# Substitutions in a minibinder against an Avibacterium HNH nuclease domain-containing protein

A phenylalanine on a strand of the target marked the binding site, offering an aromatic surface among tyrosines, aliphatic side chains and charged residues. The target was an HNH nuclease domain-containing protein from Avibacterium, possibly a single domain of it.

Target sequence: MNKLRDLYSDDEIKKIINNIYEHIIVDKETDCFIWTHSMNGDRPYYYTRRQDKVIAIPVRLFLLMYENPEIYYPERLRIRETCQNPKCVNPYHLEIKKKKEIDKIQFAKSIIFYKENVLQLKSNIVIAEKLGITPITLSKYLKEYRKAPKKWDEIINTLINSNKL

Starting 89-residue minibinder: MSVEEFEEELDRELREYGFAIDKVKEAIKSGKGKDPETISYEKALSYLNHKAFVILAYAFQERKENPEFDRLIEKVKRLIEEIQDLQSQ

Modelled complex:
């Protein structure tokens, strides 16, 4: 969890905010703040120097934190535009959508069952049915597991060892 | 739009929401916490700050062709700084 002033000094915040606003064009019809500078993939980023290193500042998150300086922001959040303009950085056109936390017990049970049964059952639809979840949910769990199998195996083993499955 | 038109917009926002500056100052001096009235004033102050940033964004855009907007930029920046100082207390 972070506040903006935990990450940056007041002088740094003033410098960054001024530079960010110099790269915004306001659409008068919508009040969208159209970002005109650097991108990281599809997301607005501002690159600047800090202590002789280049840092990358996610513009949408920075502006949200700037508008809400006393709020702690979780490290795992999703920001999406309500105005449907993918270049808009106006904090009033953004919503924070908390990434739904994975039910670790259901996830662990699903991964264990999948590994034990995939060779015999061969179908994710059948596997999901026996688990009592949707095939979309199973696919999501498998994708998440494949991103970091060592991390998830440690979590699963912890749950096994604590008798929570 | 002219510098004067944006200054009139800023003045309009201050007339509508500027009361929140004084009310939040009062709440800080009296040690008031998170009662519903104080929270309402803090929300109005945040909205004024947002409107100030909208004017600032327009002024940055316009100063490319009219340096008179530098004066408006500085005026709006001072307002934003005052609001942010209050919000950090």
């Amino acid at each position: 969890m972070n506040k903006l002033r935990d990450l940056y000094s007041d002088d740094e915040i003033k410098k960054i905010i001024n530079n960010i606003y110099e790269h915004i064009i306001v659409d008068k019809e919508t009040d969208c703040f159209i970002w005109t500078h650097s991108m990281n993939g599809d997301r607005p980023y501002y690159y600047t120097r800090r202590q002789d290193k280049v840092i990358a500042i996610p513009v949408r998150l920075f502006l949200l934190m700037y508008e809400n300086p006393e709020i702690y922001y979780p490290e795992r959040l999703r920001i999406r535009e309500t105005c449907q303009n993918p270049k808009c950085v106006n904090p009033y056109h953004l919503e924070i959508k908390k990434k739904k936390e994975i039910d670790k017990i259901q996830f662990a049970k699903s991964i264990i069952f999948y590994k034990e049964n995939v060779l015999q059952l061969k179908s994710n639809i059948v596997i999901a049915e026996k688990l009592g979840i949707t095939p979309i949910t199973l696919s999501k769990y498998l994708k998440e597991y494949r991103k970091a199998p060592k991390k998830w195996d440690e979590i699963i083993n912890t749950l096994i060892n604590s008798n929570k499955l | 739009m002219s510098v004067e038109e944006f200054e009139e917009e800023l003045d309009r926002e201050l007339r509508e929401y500027g009361f929140a500056i004084d009310k939040v100052k009062e709440a800080i001096k009296s040690g008031k916490g998170k009662d519903p009235e104080t929270i309402s004033y803090e929300k109005a102050l945040s909205y004024l700050n947002h409107k100030a940033f909208v004017i600032l964004a327009y002024a940055f855009q316009e100063r490319k062709e009219n340096p008179e907007f530098d004066r408006l930029i500085e005026k709006v920046k001072r307002l934003i700084e005052e609001i942010q100082d209050l919000q950090s207390q």

All structures and outcomes described here were computed, and none was measured. Each design was made from, and compared with, the best one so far, called the baseline.

## The helix 2 face

The starting binder made most of its contacts through helix 2. The first design changed phenylalanine 60 to leucine, at a position on this helix with no steady target contact. Predicted binding dropped. No reliable pose emerged, and the contacts did not explain the loss.

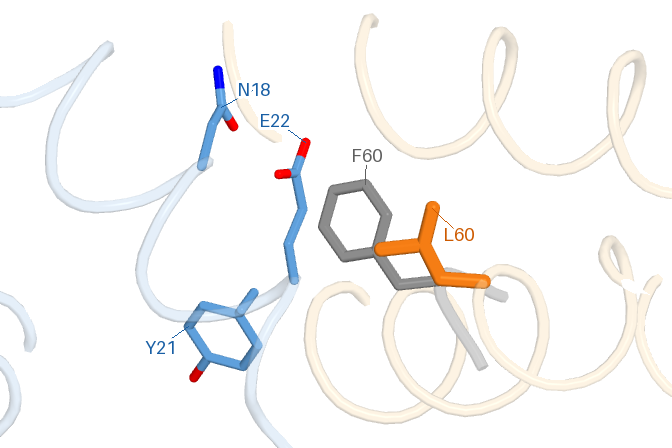
Phenylalanine 60 (gray) to leucine (orange), with target Asn18, Tyr21 and Glu22 in blue. Only one of the repeated predictions is pictured each time, with dashes for its possible hydrogen bonds; the text follows the consensus of the predictions, so the two can differ.

The next design changed histidine 50 to isoleucine, phenylalanine 53 to leucine, valine 54 to serine and phenylalanine 60 to tryptophan. His50 had rested on target Tyr92, Phe53 on target Ile17 and Tyr21, and Val54 on target Phe33. The combination was classed as reducing predicted affinity, and its placement was uncertain. It probably gave up too much aromatic and nonpolar packing, although no substitution was isolated.

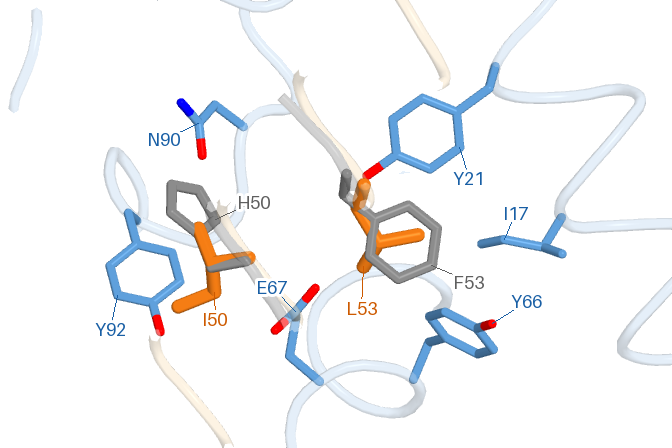
Histidine 50 to isoleucine and phenylalanine 53 to leucine, overlaid on the earlier pose, with target Ile17, Tyr21 and Tyr92.

Phenylalanine 53 to arginine and valine 54 to glutamine altered two of the same packing positions. They came with aspartate 11 to asparagine in helix 1 and lysine 34 to leucine in a loop, both at sites without steady contact. This variant was predicted to engage the target less strongly than the baseline and had no dependable pose. Polar side chains may have suited the surface around target Ile17 and Tyr21 poorly.

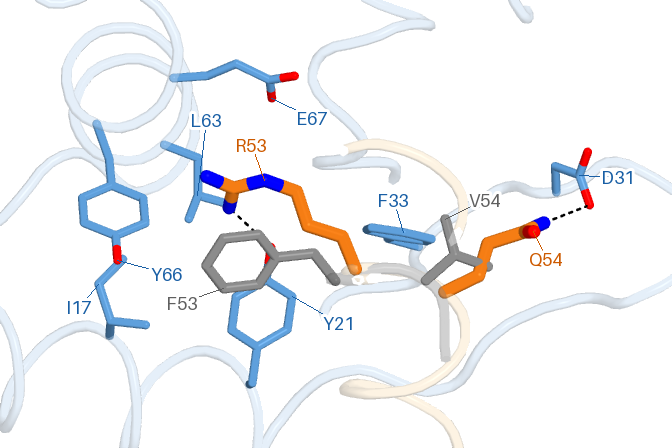
Phenylalanine 53 to arginine and valine 54 to glutamine, with target Ile17, Tyr21 and Phe33.

## Helix 3 and the margins of helix 2

Serine 88 to aspartate replaced a helix 3 residue that grazed target Arg5. It appeared neutral for predicted binding and was not kept. The pose shifted, with Asp88 meeting target Glu70. Binder Phe53 left target Ile17 and Tyr21 for Glu67, binder Ala57 replaced Val54 against target Phe33, and binder Tyr58 hydrogen-bonded to target Asp31. These gains and losses apparently cancelled.

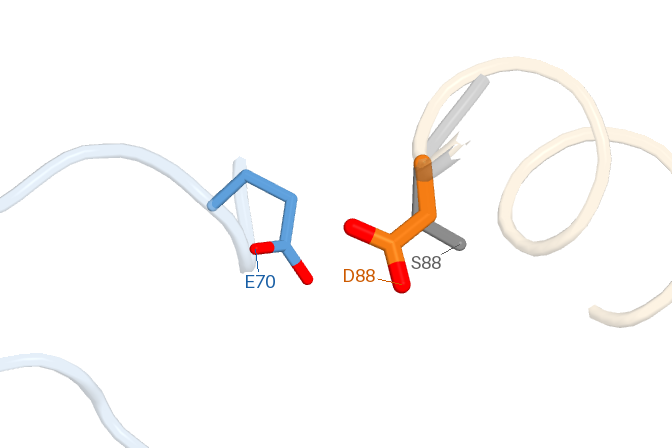
Serine 88 to aspartate, with target Glu70 and the old binder overlaid on the new pose.

Isoleucine 80 to alanine shortened a helix 3 side chain that had no steady target contact. Modelled binding fell, and the binder could not be placed reliably. Ile80 may have supported the binder's own helical packing.

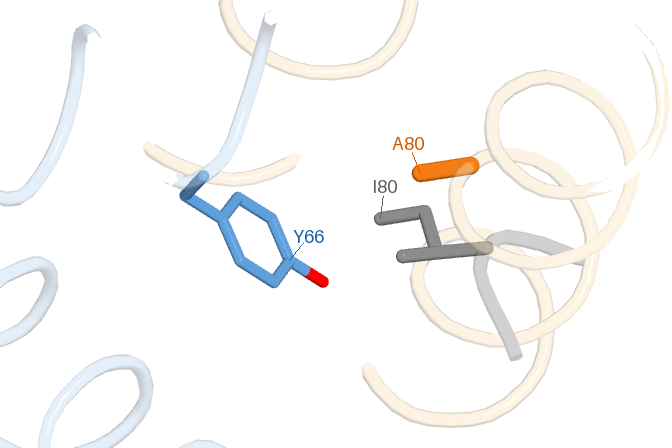
Isoleucine 80 to alanine, with target Tyr66.

Asparagine 49 to aspartate added a charge at a helix 2 position that also lacked steady contact. The prediction classed it as affinity-reducing. No clear pose resulted, but repulsion from nearby target Glu67 was a plausible cause.

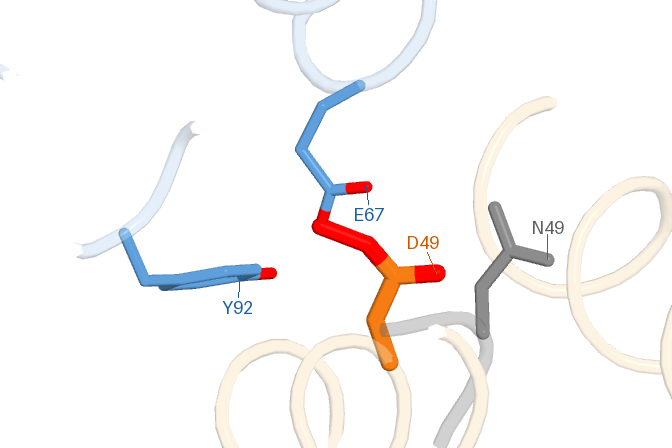
Asparagine 49 to aspartate, with target Glu67 and Tyr92.

Phenylalanine 60 to tryptophan was then combined with glutamate 81 to tyrosine, glutamine 87 to asparagine and serine 88 to histidine in helix 3. Of the old residues, only Ser88 had even a light contact, with target Arg5. The variant was expected to bind less strongly than the baseline. Without a trustworthy pose, the cause remained unresolved.

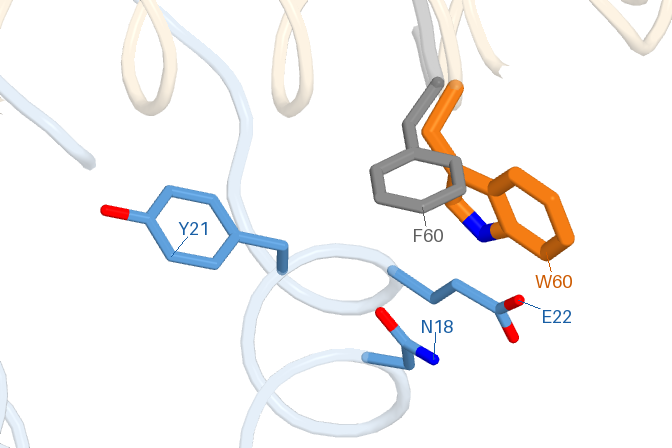
Phenylalanine 60 to tryptophan, overlaid on the earlier pose, with target Asn18, Tyr21 and Glu22.

## The target's strands and adjoining helix

Valine 54 to arginine replaced the short helix 2 side chain lying against target Phe33. It appeared to help predicted binding greatly, and this design became the baseline. Arg54 kept the Phe33 contact, reached target Val26 and formed a salt bridge with target Asp31. Arginine probably suited this mixed patch because its aliphatic stem covered nonpolar surface while its charged tip paired with the carboxylate.

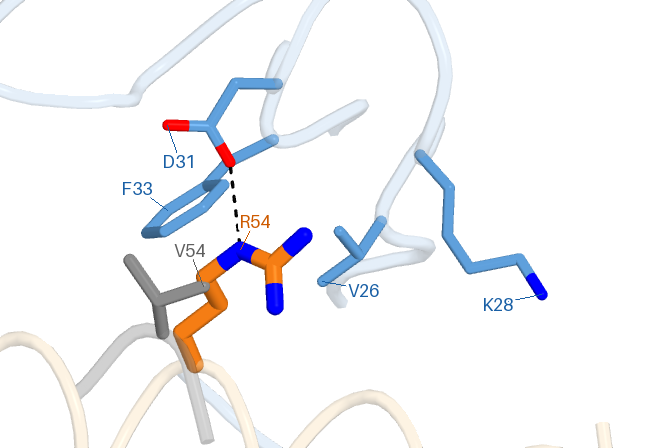
Valine 54 to arginine, with target Val26, Lys28, Asp31 and Phe33.

Phenylalanine 60 to arginine followed, replacing a ring that in this baseline lay against target Glu22. Computed binding rose, and the substitution was carried forward. Arg60 only brushed target Asn18, Tyr21 and Glu22. Loose attraction to Glu22, which leucine and tryptophan could not offer, may have contributed, although no salt bridge appeared.

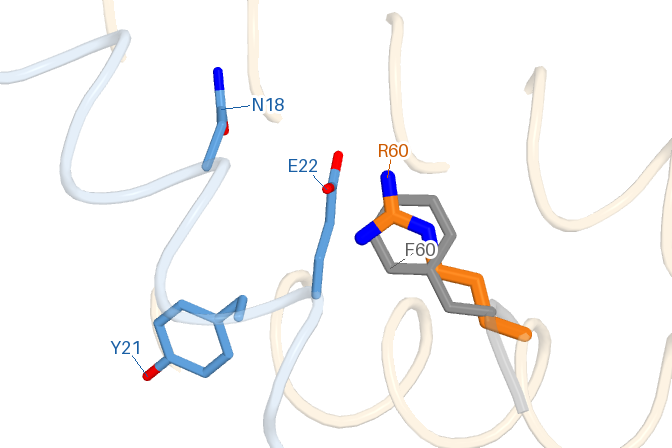
Phenylalanine 60 to arginine, with target Asn18, Tyr21 and Glu22.

Another design changed methionine 1 to leucine, arginine 54 to isoleucine, glutamine 84 to glutamate and aspartate 85 to glutamate. Met1 had touched target Lys28, and Arg54 had spanned target Val26, Asp31 and Phe33. In helix 3, Gln84 had leaned on target Lys14, with which Asp85 formed a salt bridge. The set was predicted to be strongly affinity-reducing and gave no reliable pose. Isoleucine's inability to pair with target Asp31 was a likely factor, but the other substitutions could have contributed.

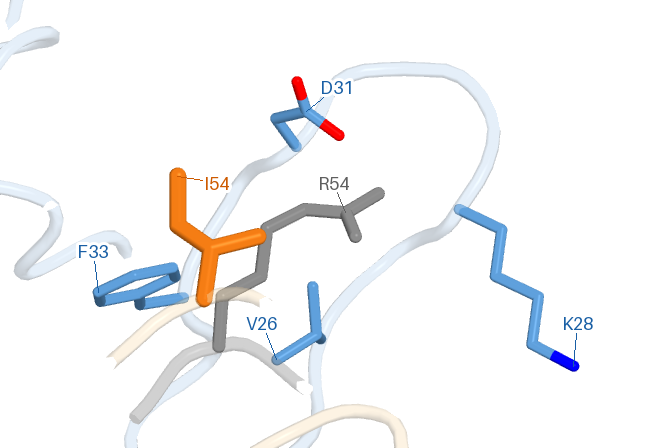
Arginine 54 to isoleucine, with target Val26, Asp31 and Phe33.

## Around target Tyr66 and Tyr92, and along helix 2

Glutamine 87 to lysine altered a helix 3 residue in light contact with target Arg5 and Tyr66. This variant engaged the target far less strongly than the baseline in the prediction. Lys87 settled against Tyr66, while binder Arg54 lost contact with target Val26. Positive charge near Arg5 may have been unfavorable, although the contacts hardly accounted for so large a loss.

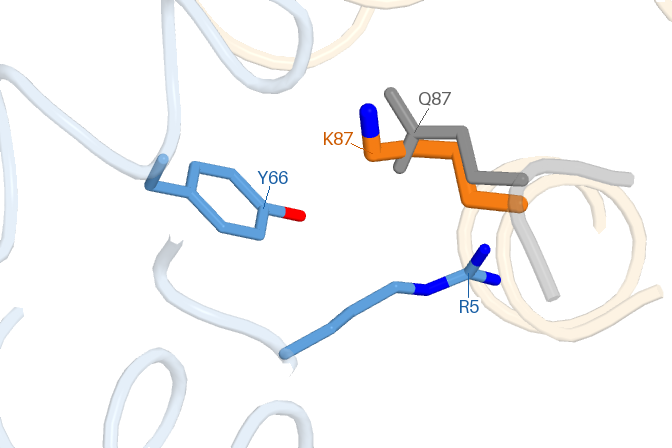
Glutamine 87 to lysine, with target Arg5 and Tyr66.

Histidine 50 to tryptophan came with tyrosine 58 to aspartate, glutamine 61 to methionine and serine 88 to glutamine. His50 had nestled among target Phe33, Glu67, Pro91 and Tyr92. Tyr58 had touched target Lys28, and Ser88 target Asp10. Gln61 had contacted target Ile25 and hydrogen-bonded to the backbone of target Val26. Together the substitutions appeared to hurt predicted binding severely, leaving the pose uncertain. Crowding by tryptophan, loss of the glutamine hydrogen bond and a new acid near target Asp31 were all possible causes.

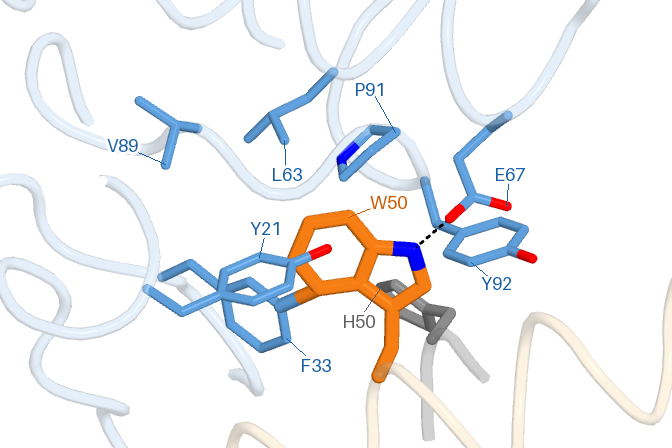
Histidine 50 to tryptophan, with target Phe33, Glu67, Pro91 and Tyr92.

Isoleucine 39 to leucine changed a helix 2 residue with no steady target contact. Modelled binding held about steady, and the baseline was retained. Leu39 likewise found no lasting partner, consistent with a conservative exchange away from the interface.

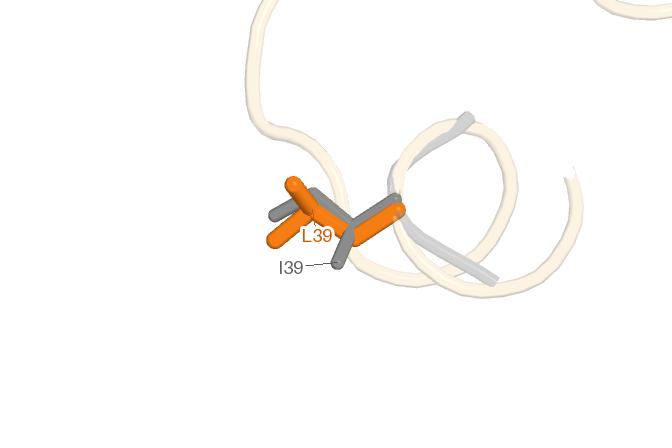
Isoleucine 39 to leucine, with no target residue near enough to be drawn.

## Target Lys28 and the length of helix 2

Phenylalanine 6 to tyrosine and aspartate 11 to asparagine in helix 1 were combined with glycine 33 to alanine in a loop and tyrosine 58 to leucine in helix 2. Phe6 had grazed target Lys28 and Tyr58 had rested against it, while the other two had no steady contact. The variant was predicted to engage the target more strongly than the baseline, and all four substitutions were kept. Tyr6 hydrogen-bonded to Lys28, and Leu58 covered both target Val26 and Lys28, although binder Met1 lost its Lys28 contact. The added hydroxyl and wider nonpolar contact plausibly helped, but neither was tested alone.

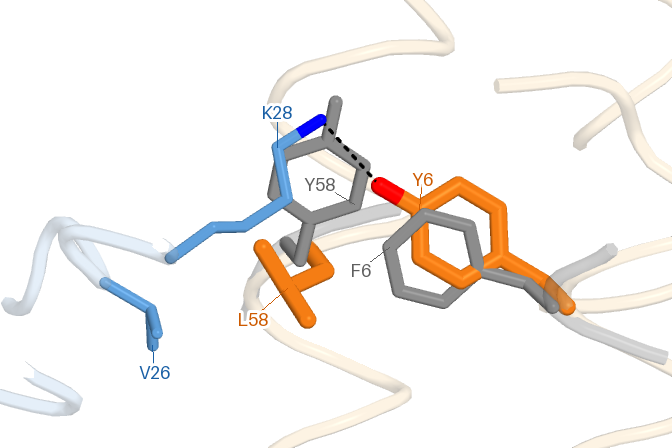
Tyrosine 58 to leucine and phenylalanine 6 to tyrosine, with target Val26 and Lys28.

The next design changed tyrosine 47 to methionine, phenylalanine 53 to methionine, glutamate 62 to glutamine and aspartate 85 to tyrosine. Tyr47 had lain against target Tyr92, and Phe53 against target Ile17 and Tyr21. Glu62 and Asp85 had formed salt bridges with target Lys28 and Lys14, respectively. This variant was modelled as binding less strongly than the baseline. Both methionines preserved their packing partners, but the two salt bridges disappeared, as did a backbone hydrogen bond from binder Gln87 to target Arg5. The lost polar interactions seemed the likeliest explanation.

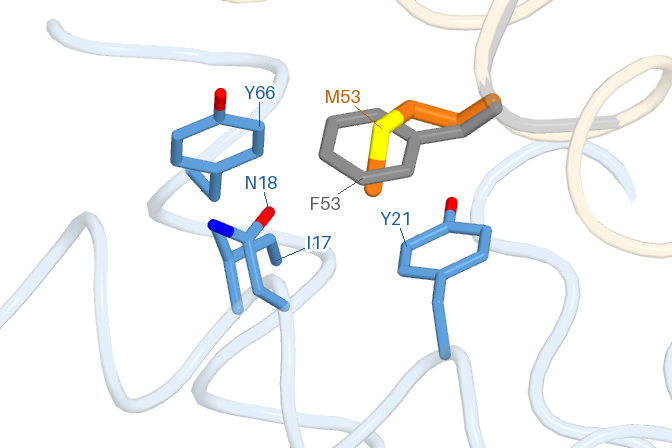
Phenylalanine 53 to methionine, with target Ile17, Asn18, Tyr21 and Tyr66.

Within helix 2, serine 46 to aspartate was combined with asparagine 49 to aspartate, histidine 50 to leucine and glutamate 62 to aspartate. Ser46 had hydrogen-bonded to the backbone of target Glu67, and Asn49 to target Tyr66. His50 had occupied its niche beside target Tyr92, and Glu62 had paired with target Lys28. The set appeared to hurt predicted binding greatly. Leu50 and Asp62 kept their predecessors' contacts, and binder Phe53 gained one with target Asn18. However, Asp46 only skimmed target Glu67 and Pro69, while Asp49, still bonded to Tyr66, sat close to the like charge of Glu67. Repulsion there would also fit the earlier loss with Asp49 alone.

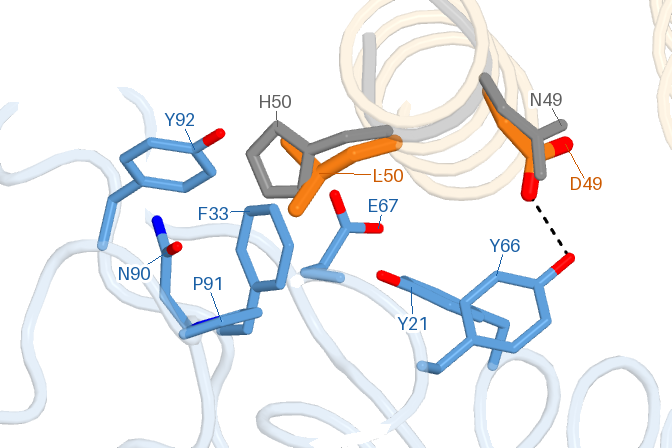
Histidine 50 to leucine and asparagine 49 to aspartate, with target Phe33, Tyr66, Glu67 and Tyr92.

## The whole interface

The best design carried phenylalanine 6 to tyrosine, aspartate 11 to asparagine, glycine 33 to alanine, valine 54 to arginine, tyrosine 58 to leucine and phenylalanine 60 to arginine. It had a confidently modelled interface and was predicted to bind far better than the starting binder.

Final sequence: MSVEEYEEELNRELREYGFAIDKVKEAIKSGKAKDPETISYEKALSYLNHKAFRILALARQERKENPEFDRLIEKVKRLIEEIQDLQSQ

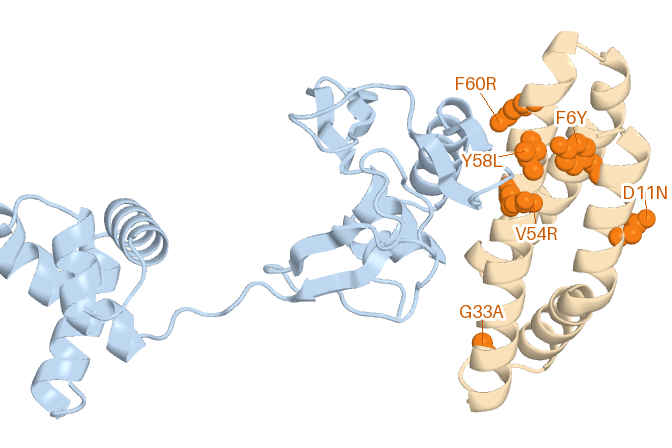
The final complex, with the target pale blue, the binder pale orange and side chains that differ from the start as orange spheres.

The predictions most clearly favored arginine at binder position 54, spanning target Val26, Phe33 and Asp31, with a further benefit from arginine at 60. The preferred helix 2 also placed the rings of Tyr47 and His50 against target Tyr92, Phe53 against target Ile17 and Tyr21, and nonpolar Leu58 against target Val26. Neutral polar groups at binder positions 6, 46, 49, 61 and 84 supplied hydrogen bonds, and acids at 62 and 85 paired with target Lys28 and Lys14. Most of these supporting positions were varied only in combination.

The predictions disfavored aspartate at binder position 49 near target Glu67, lysine at 87, leucine at 60 and alanine at 80. They also went against combinations that removed the salt bridges or stripped nonpolar packing from the middle of helix 2.